# Redesigning a Minibinder Against a DUF3168 Domain-Containing Protein

The target is a DUF3168 domain-containing protein from Amycolatopsis.

Target sequence: MLVKTLALHLASLGLVRYPPGAPGDVPPCHVVDMPDKPATAVCVYPRTSFPPDDDLSGYEWPELQVIVRTATDAGHEAGWVLAERIRLALRDTAEVTWAAGTAHVRHVFTCDANESSPLELEPQAGRRRWSVSFQIHLLTEVPAP

Starting binder, the first reference: GLSPWRKVARAARENPGDKEEQLRILREALKNRPDPIDQEEVDEVLDAYKDYGGQRQAIKQYVKIKRRRAAAQ

The two are predicted to dock like this:
């Protein structure tokens, strides 16, 4: 699952902890479903996907969304700062491997951020939420440079 | 050195209206790869960038070219 690939990659950058029970002083990261607790958490969601490209075998261009939620007593911009760090870490990614050494390893040909800054979503029971999303280009057979 | 795709993405973000500069950067980066494609093939990639509106289509054309070259070997 590409959502697990991205969660593992974000953890390798020290931005989140994944699986969510892993040790660390950074927020836990989940995939697909964000639990009600803890109040501060990150989740990676699958978004728009298209049929396989009939013009180029093994090419996929899925979209993923990362939502950062913060506790009600967090500073007004705490979630925005983490979401922006994630956006900057992932934008302009080209020809890299995510989740190396795991069952979820993928070669990412490109990853582009869809927004110029994190977008605020409706709060969830007073907990502020911030969204960043990415257009990702994947290949199953990667040509030599 | 940065991937051609990272270089052109930065150029497009920094100079979104300057397509000619984006094309120049992409051409130079493609020429400097370890196993470069030939000039006609570079022109095909640049045409895909220009005619189809960006990096995504250029990447697709580049991968097609590299796969054809590998299959001929």
């Amino acid at each position: 699952m590409l959502v697990k690939t991205l969660a593992l990659h974000l953890a390798s950058l020290g931005l989140v902890r994944y699986p969510p029970g892993a040790p660390g002083d950074v927020p836990p990261c989940h995939v697909v479903d964000m639990p009600d607790k803890p109040a501060t958490a990150v989740c990676v969601y699958p978004r728009t996907s298209f049929p396989p490209d009939d013009d180029l075998s093994g090419y996929e261009w899925p979209e993923l969304q990362v939502i950062v939620r913060t506790a009600t007593d967090a500073g007004h911009e705490a979630g925005w700062v983490l979401a922006e760090r994630i956006r900057l870490a992932l934008r302009d990614t080209a020809e890299v491997t995510w989740a190396a050494g795991t069952a979820h390893v993928r070669h990412v040909f490109t990853c582009d951020a869809n927004e110029s800054s994190p977008l605020e979503l409706e709060p969830q029971a007073g907990r502020r939420r911030w969204s960043v999303s990415f257009q990702i280009h994947l290949l199953t057979e990667v040509p030599a440079p | 050195g940065l991937s051609p795709w990272r270089k052109v993405a930065r150029a497009a973000r920094e100079n979104p209206g300057d397509k000619e500069e984006q094309l120049r950067i992409l051409r130079e980066a493609l020429k400097n790869r370890p196993d470069p494609i030939d000039q006609e093939e570079v022109d095909e990639v640049l045409d895909a960038y220009k005619d189809y509106g960006g990096q995504r289509q250029a990447i697709k054309q580049y991968v097609k070219i590299k796969r054809r070259r590998a299959a001929a070997q």

Every structure and outcome below was computed by modelling the complex and scoring its interface; none was measured.

## Q55K and V63I

This mutant carried two replacements in the binder's helix 4, Q55K and V63I. It was superior to the reference by the score, and both were carried forward. Gln55 had made only marginal contact with the target's Thr110 and Asp112, whereas Lys55 formed a salt bridge with Asp112. Ile63 kept Val63's packing against the target's Leu56, Phe109 and Leu139. Opposite charges probably helped at position 55, though the two replacements were not separated.

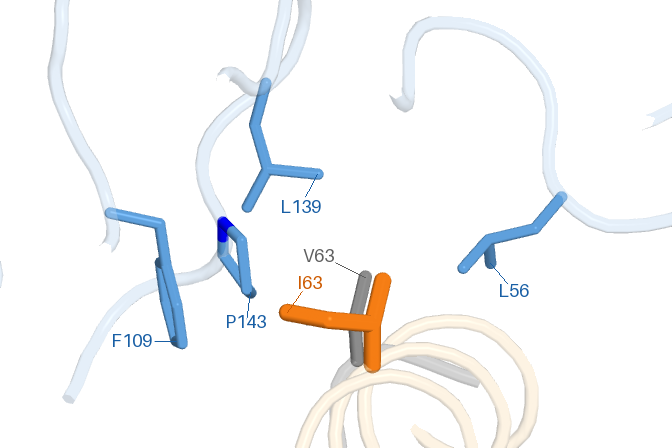
Close-up of V63I, with the old side chain in gray, the new one in orange and the target's Leu56, Phe109, Leu139 and Pro143 in blue. Throughout, dashed lines are the polar contacts of just the one model drawn; some don't hold up in repeat predictions, and the text doesn't count them.

## R6Q, P36L and R67I

The next mutant combined R6Q in helix 1, P36L in a loop and R67I in helix 4. Predicted affinity was higher, and all three replacements joined the reference. The binder's pose shifted. Arg6 had hydrogen-bonded to the backbone of the target's Asp92; the Gln6 side chain instead reached the backbones of Ala94 and Glu95. Ile67 gave up a hydrogen bond to the backbone of Ser57 but packed on Leu56 and Tyr59. Position 36 had no steady contact before or after. Uncharged Gln6 may suit this backbone edge, but the shift blurs any single cause.

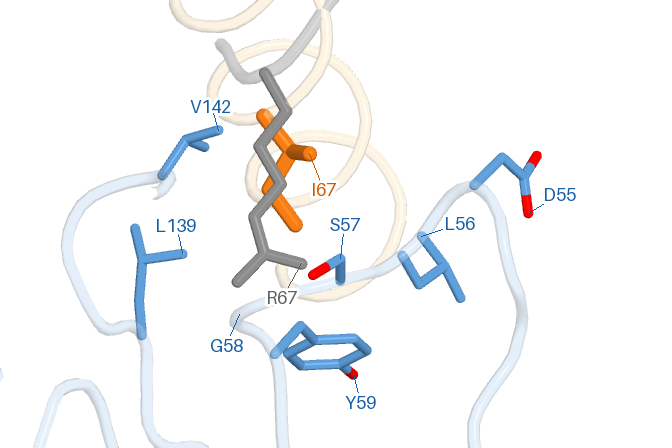
Close-up of R67I near the target's Leu56, Ser57 and Tyr59, with the old binder laid onto the new pose.

## Q22H, K66R and I67R

Here Q22H in helix 2 was joined by K66R and I67R in helix 4, the last restoring the starting residue. The mutant ranked better and became the reference. His22, like Gln22, had no steady target contact. The Arg66 side chain hydrogen-bonded to the backbones of the target's Pro143 and Ala144, and Arg67 bonded to Ser57 while packing on Pro143. Ile67's packing on Leu56 and Tyr59 was lost. The long, polar arginines plausibly suited this edge, although their effects cannot be divided.

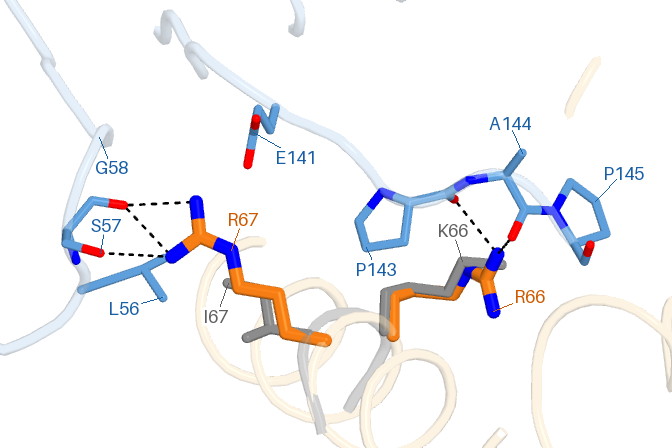
Close-up of I67R and K66R near the target's Ser57, Pro143 and Ala144, with the old binder laid onto the new pose.

## A12K, R56Y and R67M

A12K in helix 1 was combined with R56Y and R67M in helix 4. The modelled interface deteriorated, so the reference stayed as it was. Lys12 still touched the target's Asp92, but the backbone hydrogen bond from position 12 to Arg91 disappeared. Tyr56 kept Arg56's packing on Trp61 and His137. Met67 packed on Leu56 but lost the hydrogen bonds to Ser57, which its side chain cannot replace; that may have contributed.

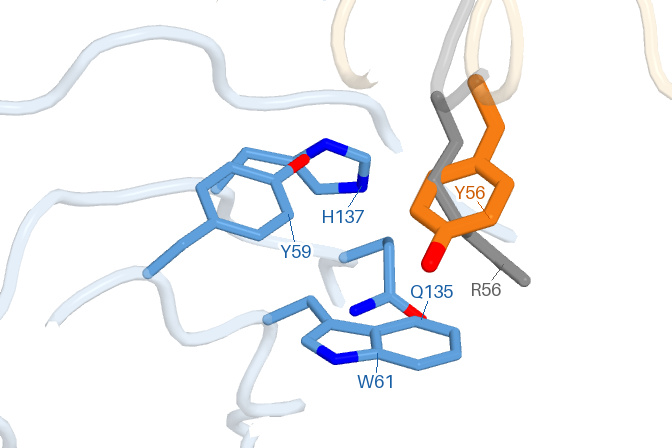
Close-up of R56Y near the target's Trp61 and His137.

## A9I, D35Y and R66L

This mutant paired A9I in helix 1 with D35Y in a loop and R66L in helix 4. Computed binding went down sharply, and none was kept. The model reached no trustworthy placement, so only the reference's contacts can be read: Ala9 against the target's Asp92 and Thr93, Asp35 against Pro145, and Arg66 bonded to the backbones of Pro143 and Ala144. Leucine cannot make those side-chain hydrogen bonds, one possible reason among three changes.

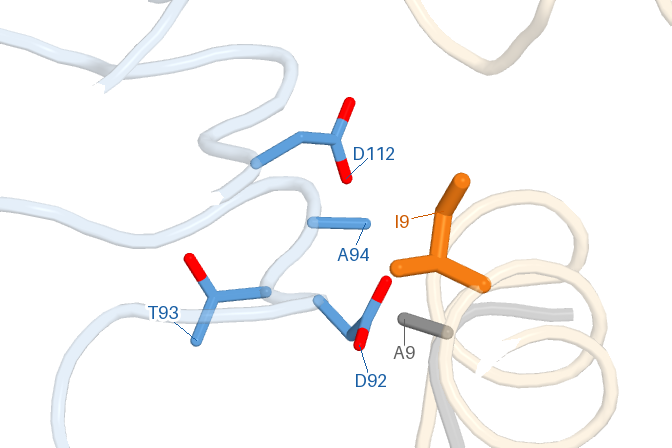
Close-up of A9I near the target's Asp92 and Thr93, with the mutant laid onto the earlier pose.

## D35F, I63D and R66Q

D35F in the loop was tested with I63D and R66Q in helix 4. The mutant was far inferior by the score, and the reference was unchanged. Again, no reliable pose emerged. In the reference, Ile63 sat among the target's Leu56, Phe109, Leu139 and Val142. Placing a charged aspartate in that greasy setting is a likely source of trouble, though the other replacements could also have mattered.

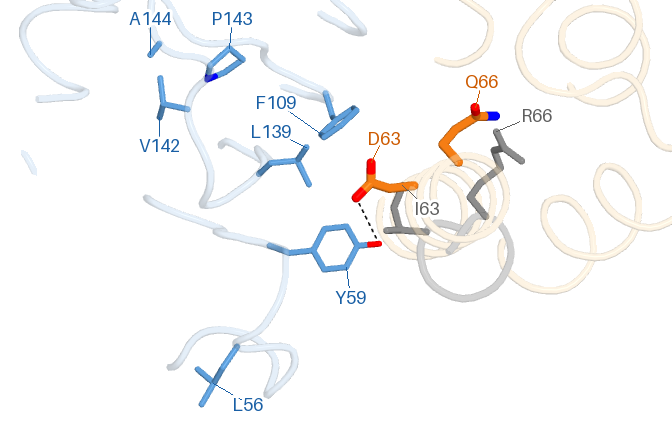
Close-up of I63D and R66Q near the target's Leu56, Phe109, Leu139 and Pro143.

## Q6R, R10K and L36E

Two helix 1 replacements, Q6R and R10K, accompanied L36E in the loop. This mutant ranked far worse and was set aside. Arg6 packed on the target's Asp92, abandoning Gln6's hydrogen bonds to the backbones of Ala94 and Glu95. Lys10 made only slight contact with Asp92, where Arg10 had made none that was steady. Glu36 lost Leu36's packing on Pro145, perhaps because a charged side chain gains little from that nonpolar neighbor. No one change can be singled out.

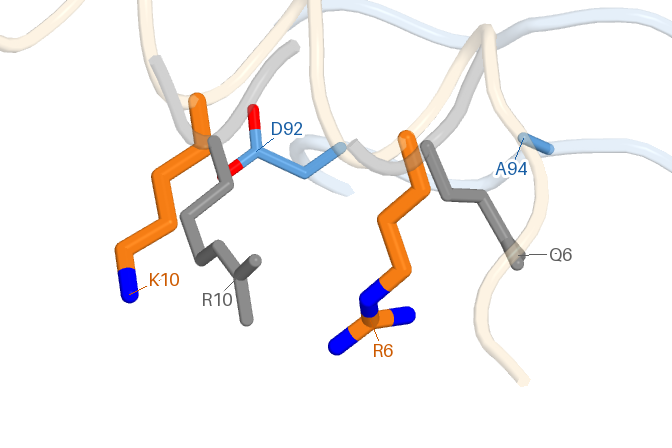
Close-up of Q6R and R10K near the target's Asp92 and Ala94, with the old binder laid onto the new pose.

## N32E and K60Q

N32E at helix 2 was combined with K60Q in helix 4. Predicted affinity was essentially unchanged, and the reference was retained. Neither Asn32 nor Glu32 had a steady target contact. Gln60 lost Lys60's salt bridge with the target's Asp55 but preserved its packing on Leu56 and Tyr59. That surviving contact may explain why losing the charge cost so little.

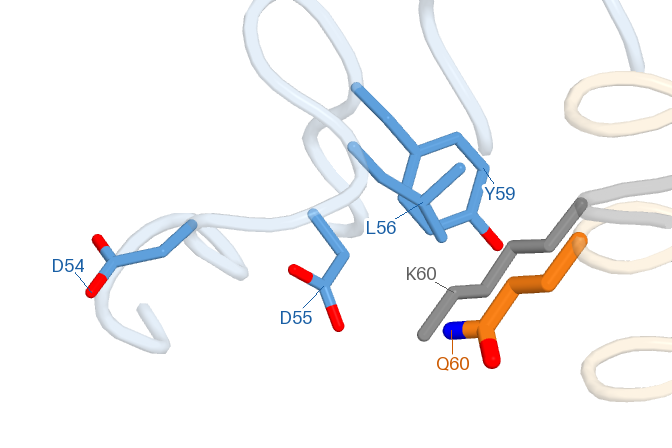
Close-up of K60Q near the target's Asp55, Leu56 and Tyr59.

## R13A and I59T

R13A in helix 1 was paired with I59T in helix 4. The modelled interface deteriorated greatly, leaving the reference in place. Arg13's side chain had bonded to the backbone of the target's Asp92 and packed there; Ala13 offered only a backbone hydrogen bond to Arg91. Thr59 still touched Phe109 and gained Tyr59, but lost Thr110 and His137. Both side chains became smaller, which probably weakened the contact, in proportions unknown.

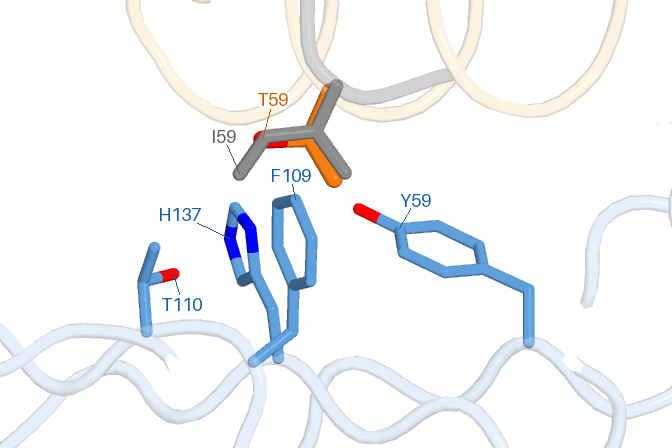
Close-up of I59T near the target's Tyr59, Phe109, Thr110 and His137.

## L36D, R56V and I59Y

This mutant carried L36D in the loop plus R56V and I59Y in helix 4. Computed binding fell a long way, and nothing was carried forward. Asp36 lost contact with the target's Pro145, Val56 kept His137 but lost Trp61, and Tyr59 kept only Phe109 from Ile59's set of Phe109, Thr110 and His137. Tyrosine's bulk may have fitted poorly where isoleucine had packed, but three losses coincided.

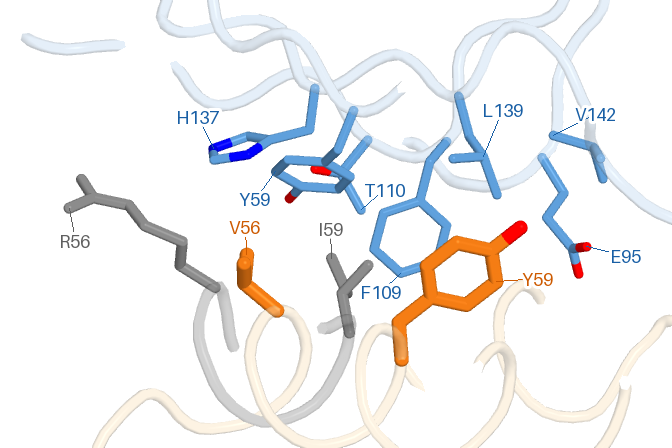
Close-up of R56V and I59Y near the target's Trp61, Phe109, Thr110 and His137.

## Q6E, I37D and K60Q

Q6E in helix 1, I37D in a loop and K60Q in helix 4 were tried together. By the score, the mutant was far inferior to the reference, which stood. Its placement was too uncertain to interpret. Gln6 had bonded to the target's backbone at Ala94 and Glu95, so a negative Glu6 beside Glu95 could have caused repulsion. Ile37 had no steady contact to lose, and the contacts do not settle its role.

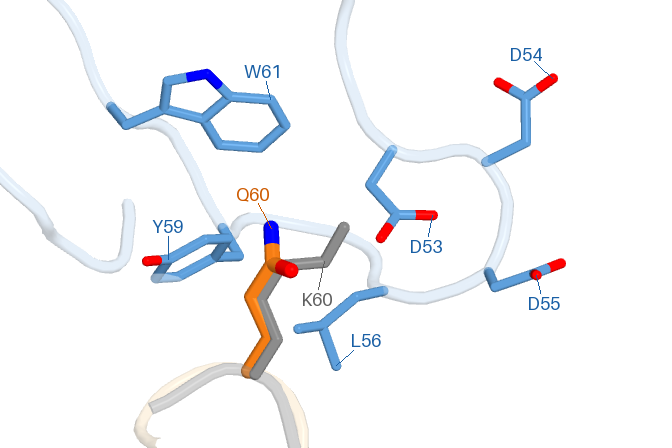
Close-up of K60Q near the target's Asp55, Leu56 and Tyr59.

## A9L and Y62M

A9L in helix 1 was joined by Y62M in helix 4. The mutant ranked far worse, and both were dropped. Leu9 packed on the target's Asp92 and Thr110 but no longer on Thr93, while Met62 kept Tyr62's contact with Phe109. Nearby, Ser3 lost its hydrogen bond to Glu95, and Gln6 lost those to the backbones of Ala94 and Glu95. The larger Leu9 may have disturbed this neighborhood; Y62M's share is unclear.

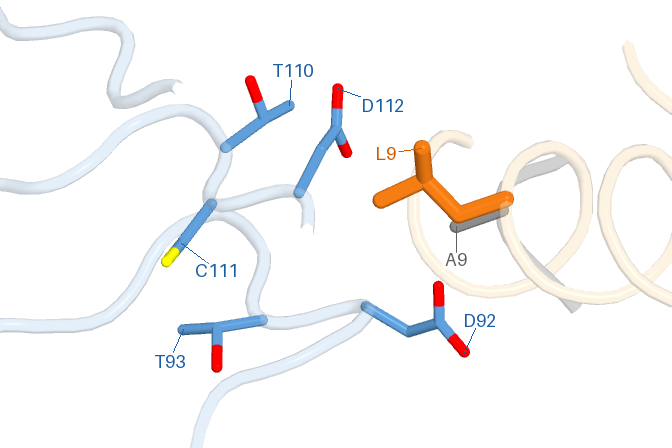
Close-up of A9L near the target's Asp92, Thr93 and Thr110, with the old binder laid onto the new pose.

## K55N and R66I

Both replacements, K55N and R66I, lay in helix 4. Predicted affinity was far lower, and the reference held. Asn55 had only a faint contact with the target's Asp112 in place of Lys55's salt bridge. Ile66 had no steady contact, whereas Arg66 had bonded to the backbones of Pro143 and Ala144. Losing charge at one site and hydrogen bonding at the other plausibly hurt, without showing which mattered more.

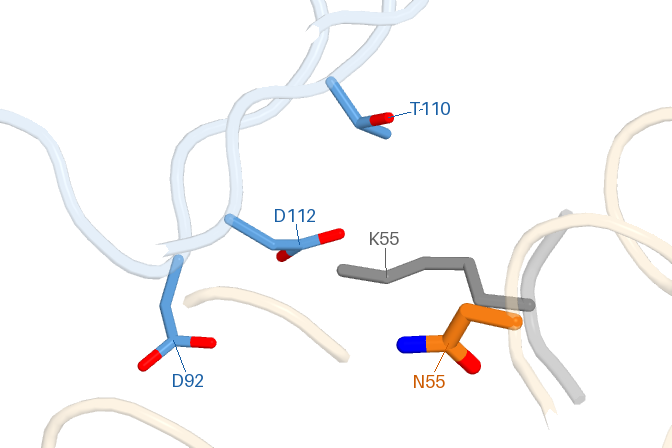
Close-up of K55N near the target's Asp92, Thr110 and Asp112.

## K55I and Y62I

K55I and Y62I also fell in helix 4. The modelled interface was much poorer, so neither was adopted. No dependable pose was available. Lys55 had formed a salt bridge with the target's Asp112, which uncharged isoleucine cannot do. Tyr62 had packed on Phe109, and Ile62 lacks its aromatic ring. Either loss might have contributed.

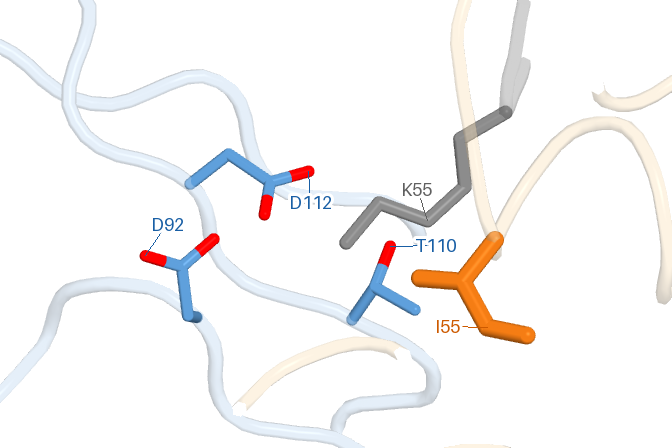
Close-up of K55I near the target's Asp92, Thr110 and Asp112, with the mutant laid onto the earlier pose.

## R13G, L36M and I63K

This mutant combined R13G in helix 1, L36M in the loop and I63K in helix 4. Computed binding dropped drastically, and the reference remained. The predicted placement could not be trusted. Lys63 put a charge where Ile63 had packed against the target's Leu56, Phe109, Leu139 and Val142, a probable mismatch. Gly13 also removed the side chain that had bonded to Asp92's backbone, so the blame remains shared.

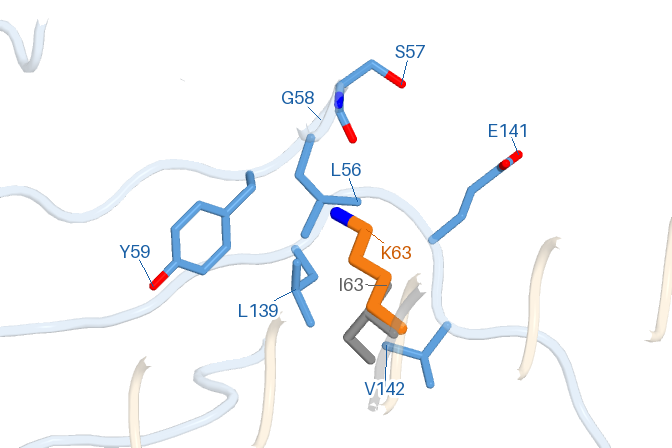
Close-up of I63K near the target's Leu56, Leu139 and Val142, with the mutant laid onto the earlier pose.

## L36A, R56K and K60L

L36A in the loop accompanied R56K and K60L in helix 4. The mutant ranked far below the reference and was rejected. With no convincing pose, its new contacts remain unknown. Leu36 had packed on the target's Pro145, Arg56 on Trp61 and His137, and Lys60 had paired with Asp55. Ala36 offers less surface for packing, one possible factor, but nothing isolates it.

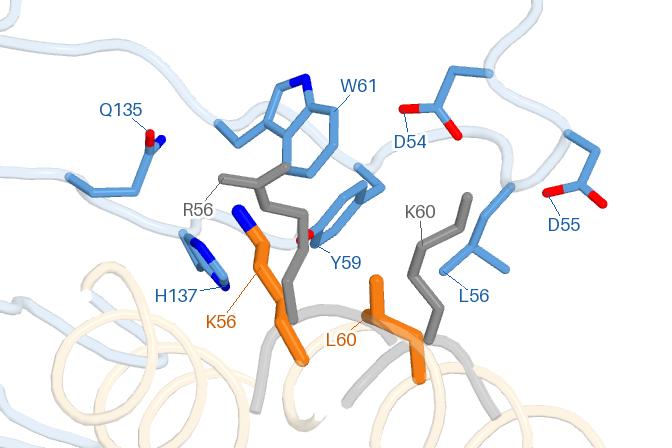
Close-up of K60L and R56K near the target's Asp55, Tyr59, Trp61 and His137, with the mutant laid onto the earlier pose.

## K55Y, Y62I and A70L

Three helix 4 positions changed: K55Y, Y62I and A70L. By the score, this mutant was greatly inferior, and the reference was kept. The pose was again unreliable. Tyr55 could not supply the positive charge that had paired with the target's Asp112. Ile62 replaced an aromatic neighbor of Phe109, and Leu70 enlarged a residue that had packed on Pro143. Lost charge pairing is a reasonable partial explanation.

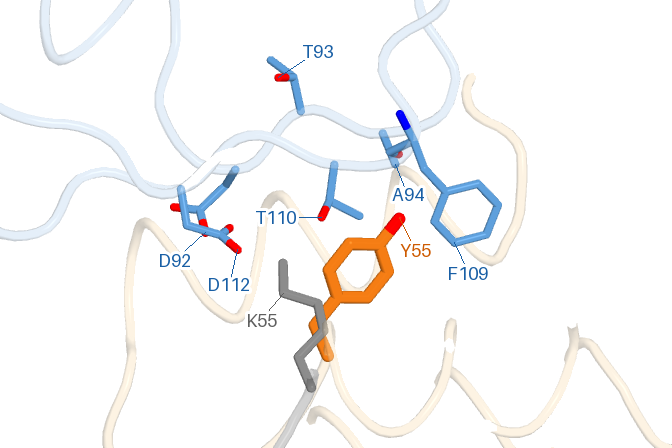
Close-up of K55Y near the target's Asp92, Thr110 and Asp112, with the mutant laid onto the earlier pose.

## W5Y, K55H and K64N

W5Y in helix 1 was tested with K55H and K64N in helix 4. Predicted affinity was far lower, and no replacement was retained. The binder adopted a different pose. Tyr5 lost Trp5's packing on the target's Phe109, and Asn64 lost Lys64's salt bridge with Asp55. His55 packed on Leu56 and Tyr59 and hydrogen-bonded to Tyr59, but Lys55's pairing with Asp112 was gone. The new contacts apparently did not compensate.

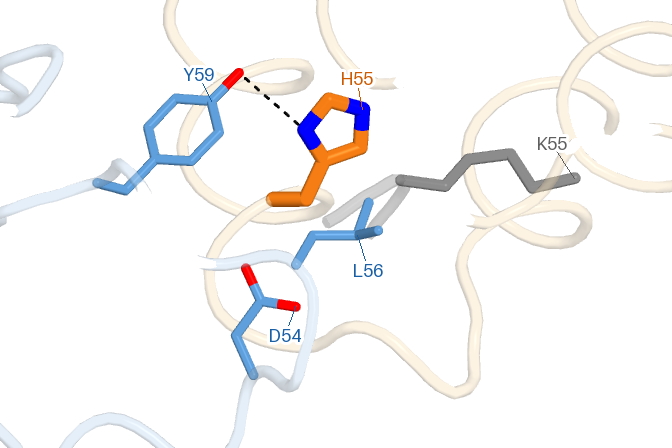
Close-up of K55H near the target's Leu56 and Tyr59, with the old binder laid onto the new pose.

## The Best Design

The best design overall was the mutant completed by Q22H, K66R and I67R. It differed from the start by R6Q, Q22H, P36L, Q55K, V63I and K66R, and its predicted affinity was far higher.

Final binder: GLSPWQKVARAARENPGDKEEHLRILREALKNRPDLIDQEEVDEVLDAYKDYGGKRQAIKQYIKIRRRRAAAQ

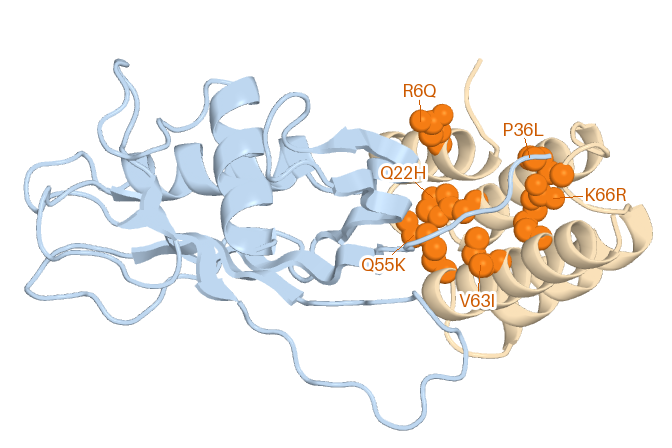
The whole final complex, with the target in pale blue, the binder in pale orange and the side chains that differ from the start as orange spheres.

## What This Target Wants From a Binder

The predictions favor a nonpolar core from helix 4. Ile63 suits the target's Leu56, Phe109, Leu139 and Val142, and charged replacements there accompanied large losses. Ile59 and Tyr62 add packing around Phe109; every alternative tried at either position sat in a much poorer mutant.

Around that core, polar side chains should match their neighbors. Lys55 complements Asp112, and all four substitutes coincided with steep declines. Arg66 reaches the backbones of Pro143 and Ala144, and leucine, glutamine and isoleucine all appeared in failing combinations. Lys60 is more forgiving: glutamine was tolerated in one pairing, though not in a riskier trio. Position 67 is ambiguous, since both isoleucine and the returning arginine arrived in improved mutants.

Along helix 1, the predictions favor Gln6 for the backbones of Ala94 and Glu95, a small Ala9, and Arg13 beside Asp92. In the loop, Leu36 is the safest choice against Pro145. It is wise to avoid charge in the nonpolar core, bulk at position 9 and the loss of Lys55's charge. Most replacements were tested together, so these remain patterns to test singly, not proven causes.